Designing a nanobody against ThiS

The target is the thiamine biosynthesis protein ThiS from Polyangiaceae, a small sulfur carrier. Its binding site spans strand residues and neighbouring loops, and includes both charged and nonpolar side chains. All structures and binding outcomes here are computed predictions, not measurements.

Target sequence: MVVIELYGVARLRAGHDHVEVEASSLGEAIQALGARCPALSPHVVEGPRLSPSYLVAVNGRHLTADPDTPLAEGDVVVLLSADAGG

Starting nanobody (VHH) sequence: QVQLQESGGGLVAAGGSLRLSCAASGNTDSITITGWYRQAPGKERELVASISSDGDTDYADSVKGRFTISRDNAKNTVYLAMASLKPEDTAVYYCAALELRPGGGYYPYESVSFYWGQGTQVTVSS

Here is the predicted structure of the unmutated complex.
């Protein structure tokens, strides 16, 4: 199981603080997230891909939006909006 | 709150080098990942490089072998050493910091915040 933690707009749209999914890659995790939380499509997720303004932090160590990023059991994926601030 | 101050941008000839600096101030205790993004005119902002508090680094494929991200913890400063610069590297470079504040047990994080600098221009002439 991989835990996807949701914040901000994604949390509000999904209605959940987190979602647990079976996945071995980021693309699989994002696809499962979209299936579990249809309200995230297309603004946050679309199939296995994040919308261009979104990325993830994996285990607080790696920033990525690449759907081929490998994931392991117990990984924590934090969904982030990277919209420009100032 | 965290403030980020970029420096080191400028005009450089192709093949040249620059070093960008991102100094963090304020309450930096929960900064977990610091990175550099860039945005060229008419393009989307893209992640260039990042470094975690544990020292893990990531690089975009387009800059691997040419750019190096590093951290000086004593100065709360993250550097991007850019070598073998190409005209395609021309962009506004933004420092960004991810704060993951620990929570009281049920979830891993109490809060998540993403802080941005104002950007520094890098222009690579042919």
């Amino acid at each position: 199981m991989v835990v996807i933690e949701l914040y901000g707009v994604a949390r509000l749209r999904a209605g959940h603080d987190h979602v647990e999914v079976e996945a071995s890659s980021l693309g699989e995790a994002i696809q499962a997230l979209g299936a579990r939380c249809p309200a995230l499509s297309p603004h946050v997720v679309e199939g296995p891909r994040l919308s261009p303004s979104y990325l993830v932090a994996v285990n607080g160590r790696h920033l990525t939006a690449d759907p081929d990023t490998p994931l392991a059991e117990g990984d924590v994926v934090v969904l982030l909006s990277a919209d420009a601030g100032g | 709150q965290v403030q980020l101050q970029e420096s080191g941008g400028g005009l450089v000839a192709a093949g040249g080098s620059l070093r960008l600096s991102c100094a963090a101030s304020g309450n930096t205790d929960s900064i977990t990942i610091t990175g550099w993004y860039r945005q060229a005119p008419g393009k989307e902002r893209e992640l260039v490089a990042s470094i975690s508090s544990d020292g893990d680094t990531d690089y975009a494929d387009s800059v691997k072998g040419r750019f190096t991200i590093s951290r000086d913890n004593a100065k709360n400063t993250v550097y991007l050493a850019m070598a073998s610069l190409k005209p395609e590297d021309t962009a506004v470079y933004y420092c960004a910091a991810l704060e993951l504040r620990p929570g009281g047990g049920y979830y891993p994080y109490e809060s998540v915040s993403f802080y941005w600098g104002q950007g520094t221009q890098v222009t690579v002439s042919s």

Residues are numbered sequentially along each chain, not by an antibody scheme. Every edit is in the binder, and each variant is built on and compared with the best design so far.

Give a verdict on Y109E, in CDR3: is predicted binding tighter, looser or the same?

Result: Looser, so Y109 stays. The tyrosine rests against target V78, whereas the glutamate variant cannot be placed reliably on the target. A charged group probably makes a poor substitute for a ring beside this nonpolar residue.

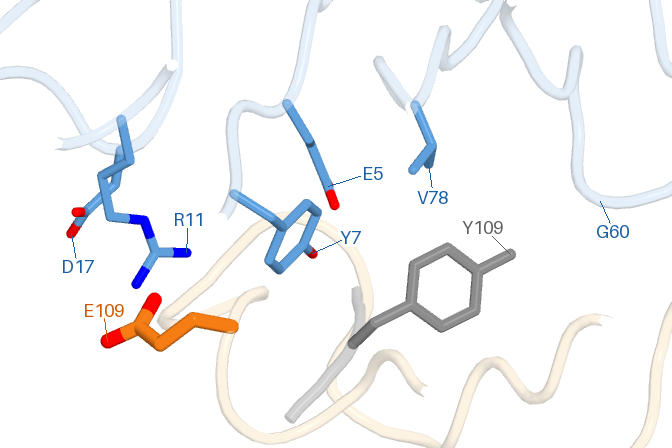
Y109E laid onto the earlier design's pose, with the old side chain gray, the new one orange and target residues, including E5, Y7 and V78, blue. Each close-up shows one of several predicted models, with close polar atoms joined by dashes; only those that persist from model to model count as bonds in the text.

Does D56N/P108R weaken or strengthen the modelled association with the target?

Result: It strengthens it, and both edits are kept. In CDR2, D56 forms a salt bridge with target R61 and lies against H62; neutral N56 instead hydrogen-bonds to the R61 backbone and to H62. In CDR3, P108 leans on target E5, while R108 makes a backbone hydrogen bond to E5 and touches V76. Either edit, or both, could account for the gain.

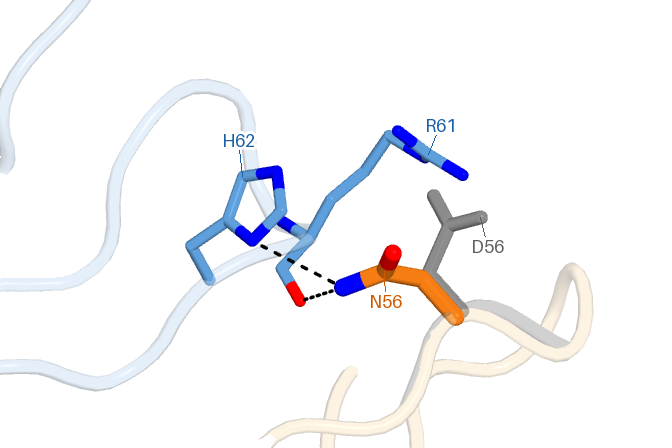
D56N beside target R61 and H62.

Would L100G, in CDR3, be expected to raise or lower binding?

Result: Lower it, most likely, so L100 stays. The leucine only grazes target G60 and V78, yet glycine leaves the binder's placement uncertain. Leucine may support the loop's shape, which flexible glycine would loosen.

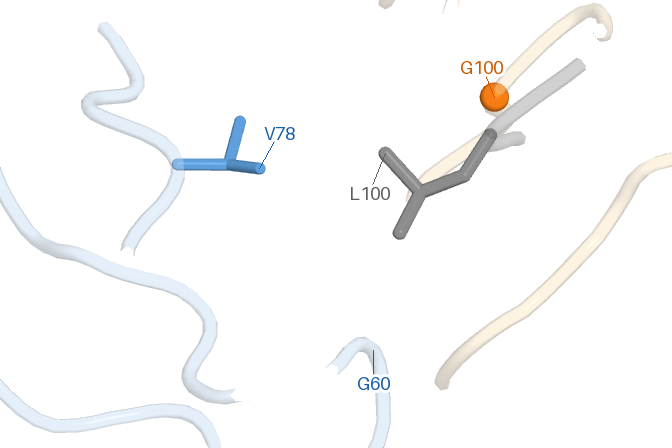
L100G near target G60 and V78.

Determine whether predicted binding rises after D54I, in CDR2.

Result: No, it falls, and the edit is dropped. D54 lies against target R61 and forms a salt bridge with it; with isoleucine, no dependable complex emerges. The likely cost is removing the arginine's negatively charged partner.

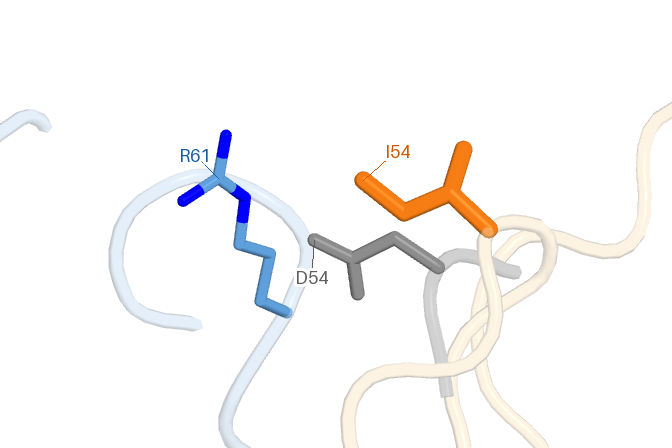
D54I beside target R61.

For predicted binding, is F114Q, in CDR3, an upgrade or a downgrade?

Result: An upgrade, and it is carried forward. In the best design so far, F114 merely brushes target L55, L63 and S81. Q114 hydrogen-bonds to the S81 backbone, suggesting that a well-placed amide is worth more here than an underused ring.

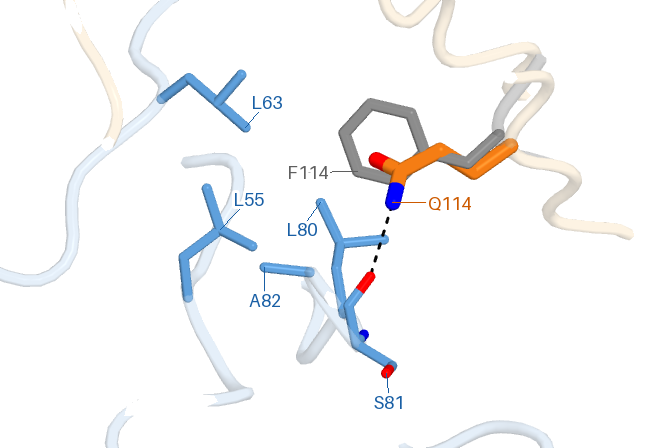
F114Q among target L55, L63, L80, S81 and A82.

How does S50Y, in CDR2, change predicted affinity?

Result: It probably leaves it about unchanged, so S50 stays. Serine touches target L63; tyrosine also reaches H62 and hydrogen-bonds to the L63 backbone. Elsewhere, binder Y109 gains contact with target V76, but binder D58 loses its hydrogen bond to H62. The gains and the loss may cancel.

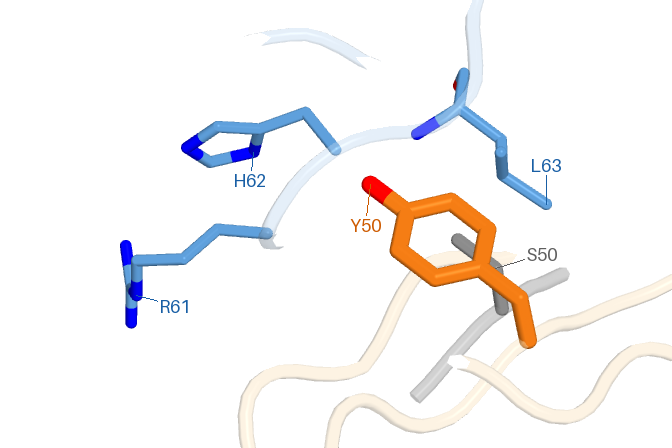
S50Y beside target R61, H62 and L63.

Give a verdict on L100N: is modelled binding tighter, looser or the same?

Result: Much looser, and leucine is retained. Its light touch on target G60 and V78 gives way to a complex too uncertain to interpret. Asparagine is close to leucine in size but polar, so nonpolar character may matter here.

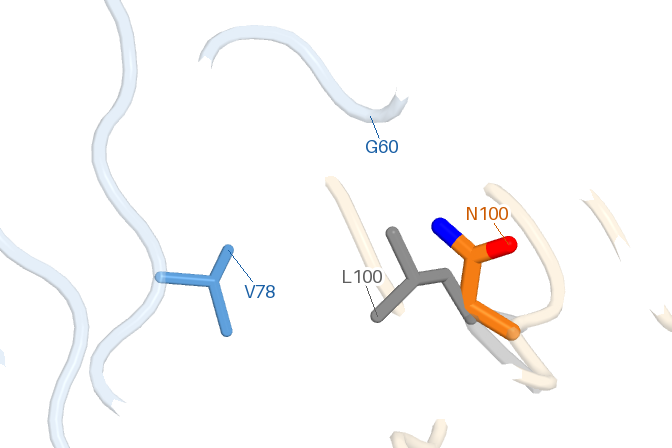
L100N near target G60 and V78.

Does Y107P, in CDR3, weaken or strengthen the predicted association?

Result: It strengthens it, and P107 joins the design. Tyrosine sits against target D17, while proline touches both D17 and E5. The compact ring may let the loop settle closer to the strand carrying E5.

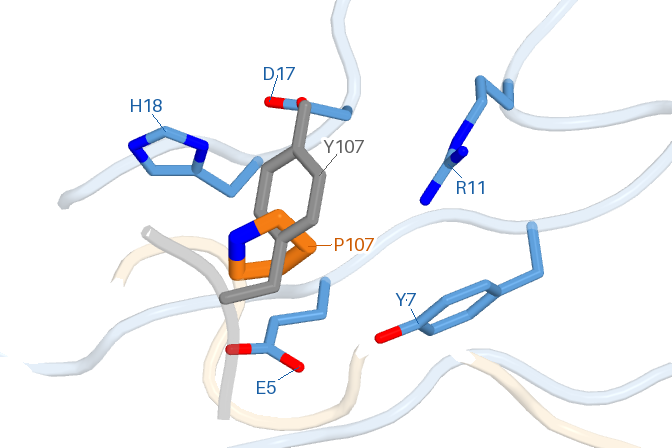
Y107P near target E5, Y7, R11, D17 and H18.

Would L100R be expected to raise or lower binding?

Result: Lower it sharply, most likely, so L100 stays. Where leucine skims target G60 and V78, arginine presses on V78 and forms a salt bridge with E5. However, binder T32 loses contact with G60, R108 loses contact with V76, and Y109 loses its backbone hydrogen bond to E5. The new charge pair seems to come at the expense of the surrounding fit.

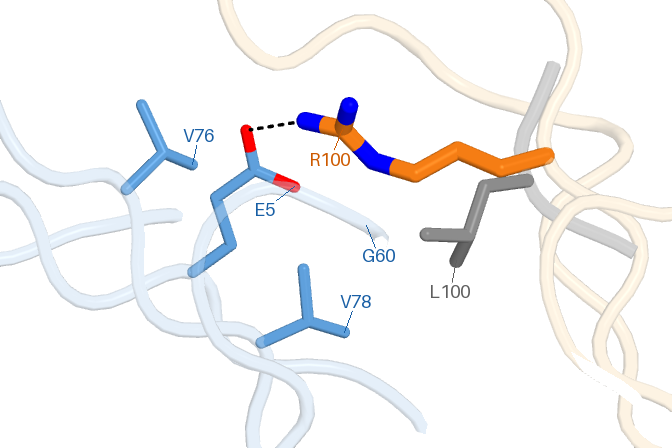
L100R among target E5, G60, V76 and V78.

Determine whether computed binding rises after Y109F.

Result: No, it stays about flat, and Y109 remains. Both residues make backbone hydrogen bonds to target E5 and Y7 and rest on V78; phenylalanine also touches V76. The tyrosine hydroxyl appears dispensable.

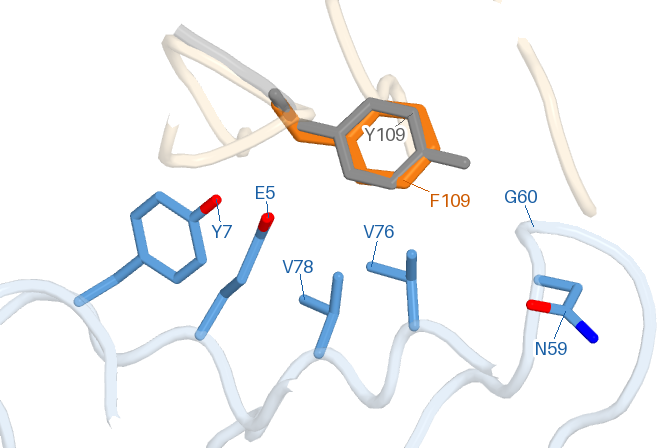
Y109F beside target E5, Y7, V76 and V78.

For predicted binding, is P107R an upgrade or a downgrade?

Result: Neither; it is a sideways move, so P107 stays. Proline lies against target E5 and D17. Arginine forms a salt bridge with D17 and hydrogen-bonds to Y7 and the backbones of L6 and D17, while binder Y106 gains a hydrogen bond to D17. Arginine also comes close to positively charged target R11, and repulsion may offset these gains.

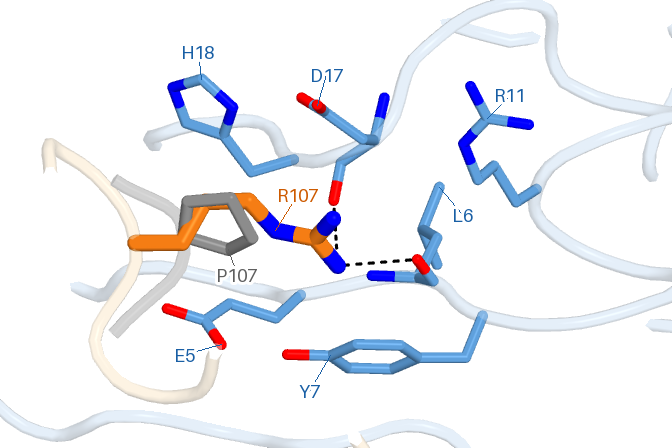
P107R among target E5, L6, Y7, R11 and D17.

How does I33Y, in CDR1, change predicted affinity?

Result: It probably lowers it greatly, and the edit is discarded. I33 nestles against target G60, R61 and L63, whereas the tyrosine variant has no well-defined position on the target. The larger ring may not fit this space.

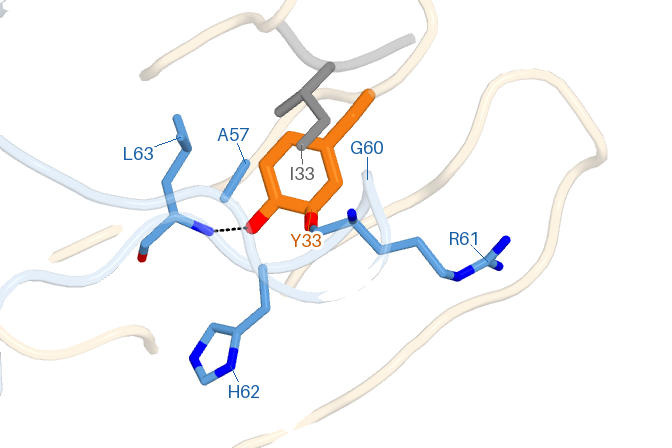
I33Y beside target G60, R61, H62 and L63.

Give a verdict on E99V, in CDR3: is predicted binding tighter, looser or the same?

Result: Tighter, and V99 is kept. Neither residue touches the target consistently, so contacts do not explain the gain. An indirect effect on loop shape or overall charge is possible.

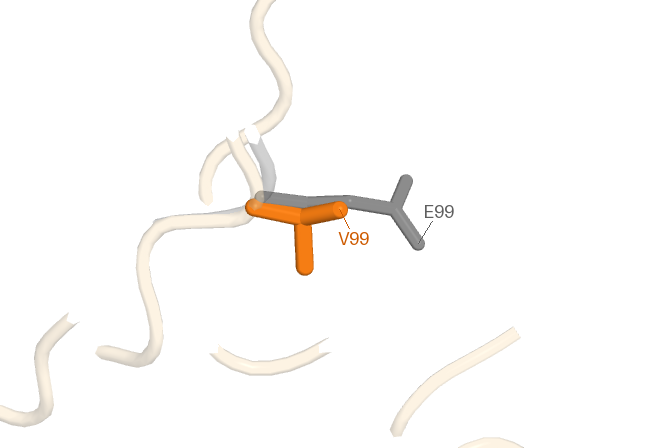
E99V, with no target residue close enough to be drawn.

Does D58S/Y109N weaken or strengthen the modelled association?

Result: It weakens it greatly, and neither edit is kept. In CDR2, D58 touches and hydrogen-bonds to target H62, while S58 only grazes L63. N109 hydrogen-bonds to target E5 through both backbone and side chain, but gives up tyrosine's backbone bond to Y7 and its contact with V76 and V78. Binder P107 also parts from target D17. The loss cannot be assigned to either edit alone.

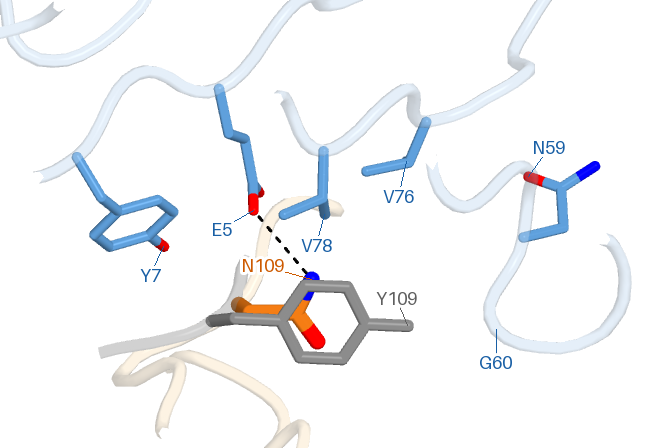
Y109N near target E5, Y7, V76 and V78.

Would S50D be expected to raise or lower binding?

Result: Lower it, most likely, so S50 stays. Aspartate keeps serine's contact with target L63 and adds a hydrogen bond to its backbone. Since neutral tyrosine is tolerated here, the penalty may come from placing a charge against a leucine.

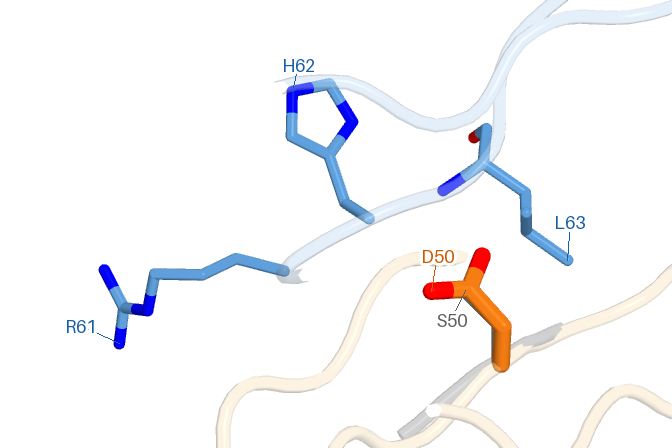
S50D beside target R61, H62 and L63.

Determine whether predicted binding rises after Y109M.

Result: No, it falls steeply, and Y109 remains. Methionine preserves the backbone hydrogen bonds to target E5 and Y7 but loses contact with V76 and V78. Binder Y37 newly touches target A82, and R108 touches E5, without making up the difference. Being nonpolar is apparently not enough; only the aromatic residues tested hold up here.

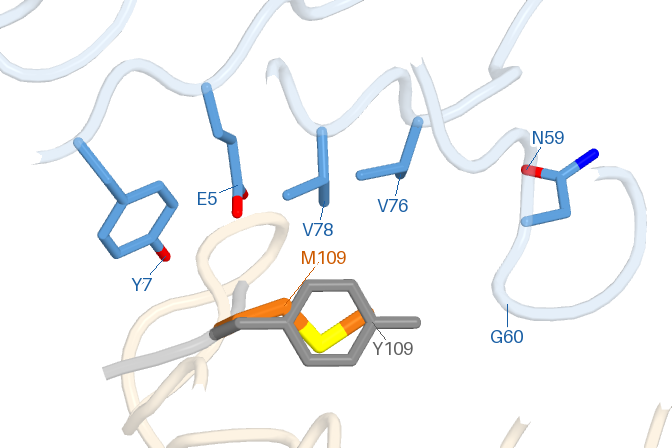
Y109M near target E5, Y7, V76 and V78.

The best design overall carries D56N/E99V/Y107P/P108R/F114Q. It is predicted to bind far better than the starting nanobody, with a confidently modelled interface.

Final sequence: QVQLQESGGGLVAAGGSLRLSCAASGNTDSITITGWYRQAPGKERELVASISSDGNTDYADSVKGRFTISRDNAKNTVYLAMASLKPEDTAVYYCAALVLRPGGGYPRYESVSQYWGQGTQVTVSS

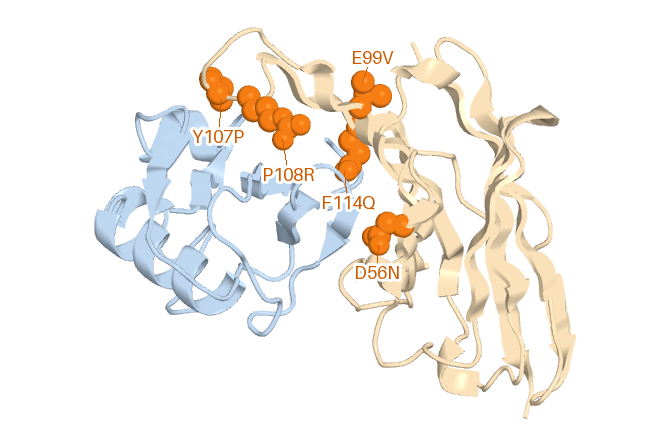
The whole final complex, with the target pale blue, the binder pale orange and side chains that differ from the start as orange spheres.

The predictions favor a binder that holds two patches of ThiS. Around target G60 to L63, they favor isoleucine at binder position 33, an acidic residue at 54 to pair with R61, and a neutral residue at 50. Binder N56 and D58 supply hydrogen bonds to H62, though neither is tested alone.

Around target E5, Y7, V76 and V78, they favor backbone hydrogen bonds from binder positions 108 and 109, an aromatic ring at 109, and leucine at 100 despite its slight contact. Proline or arginine serves at 107, glutamine at 114 reaches the target S81 backbone, and valine is preferred to glutamate at 99 for reasons that remain unclear.

The predictions argue against a bulky ring at 33, a negative charge at 50, isoleucine at 54, glycine or polar residues at 100, and non-aromatic residues at 109. An added hydrogen bond or salt bridge does not by itself improve predicted binding, especially when it disturbs existing contacts.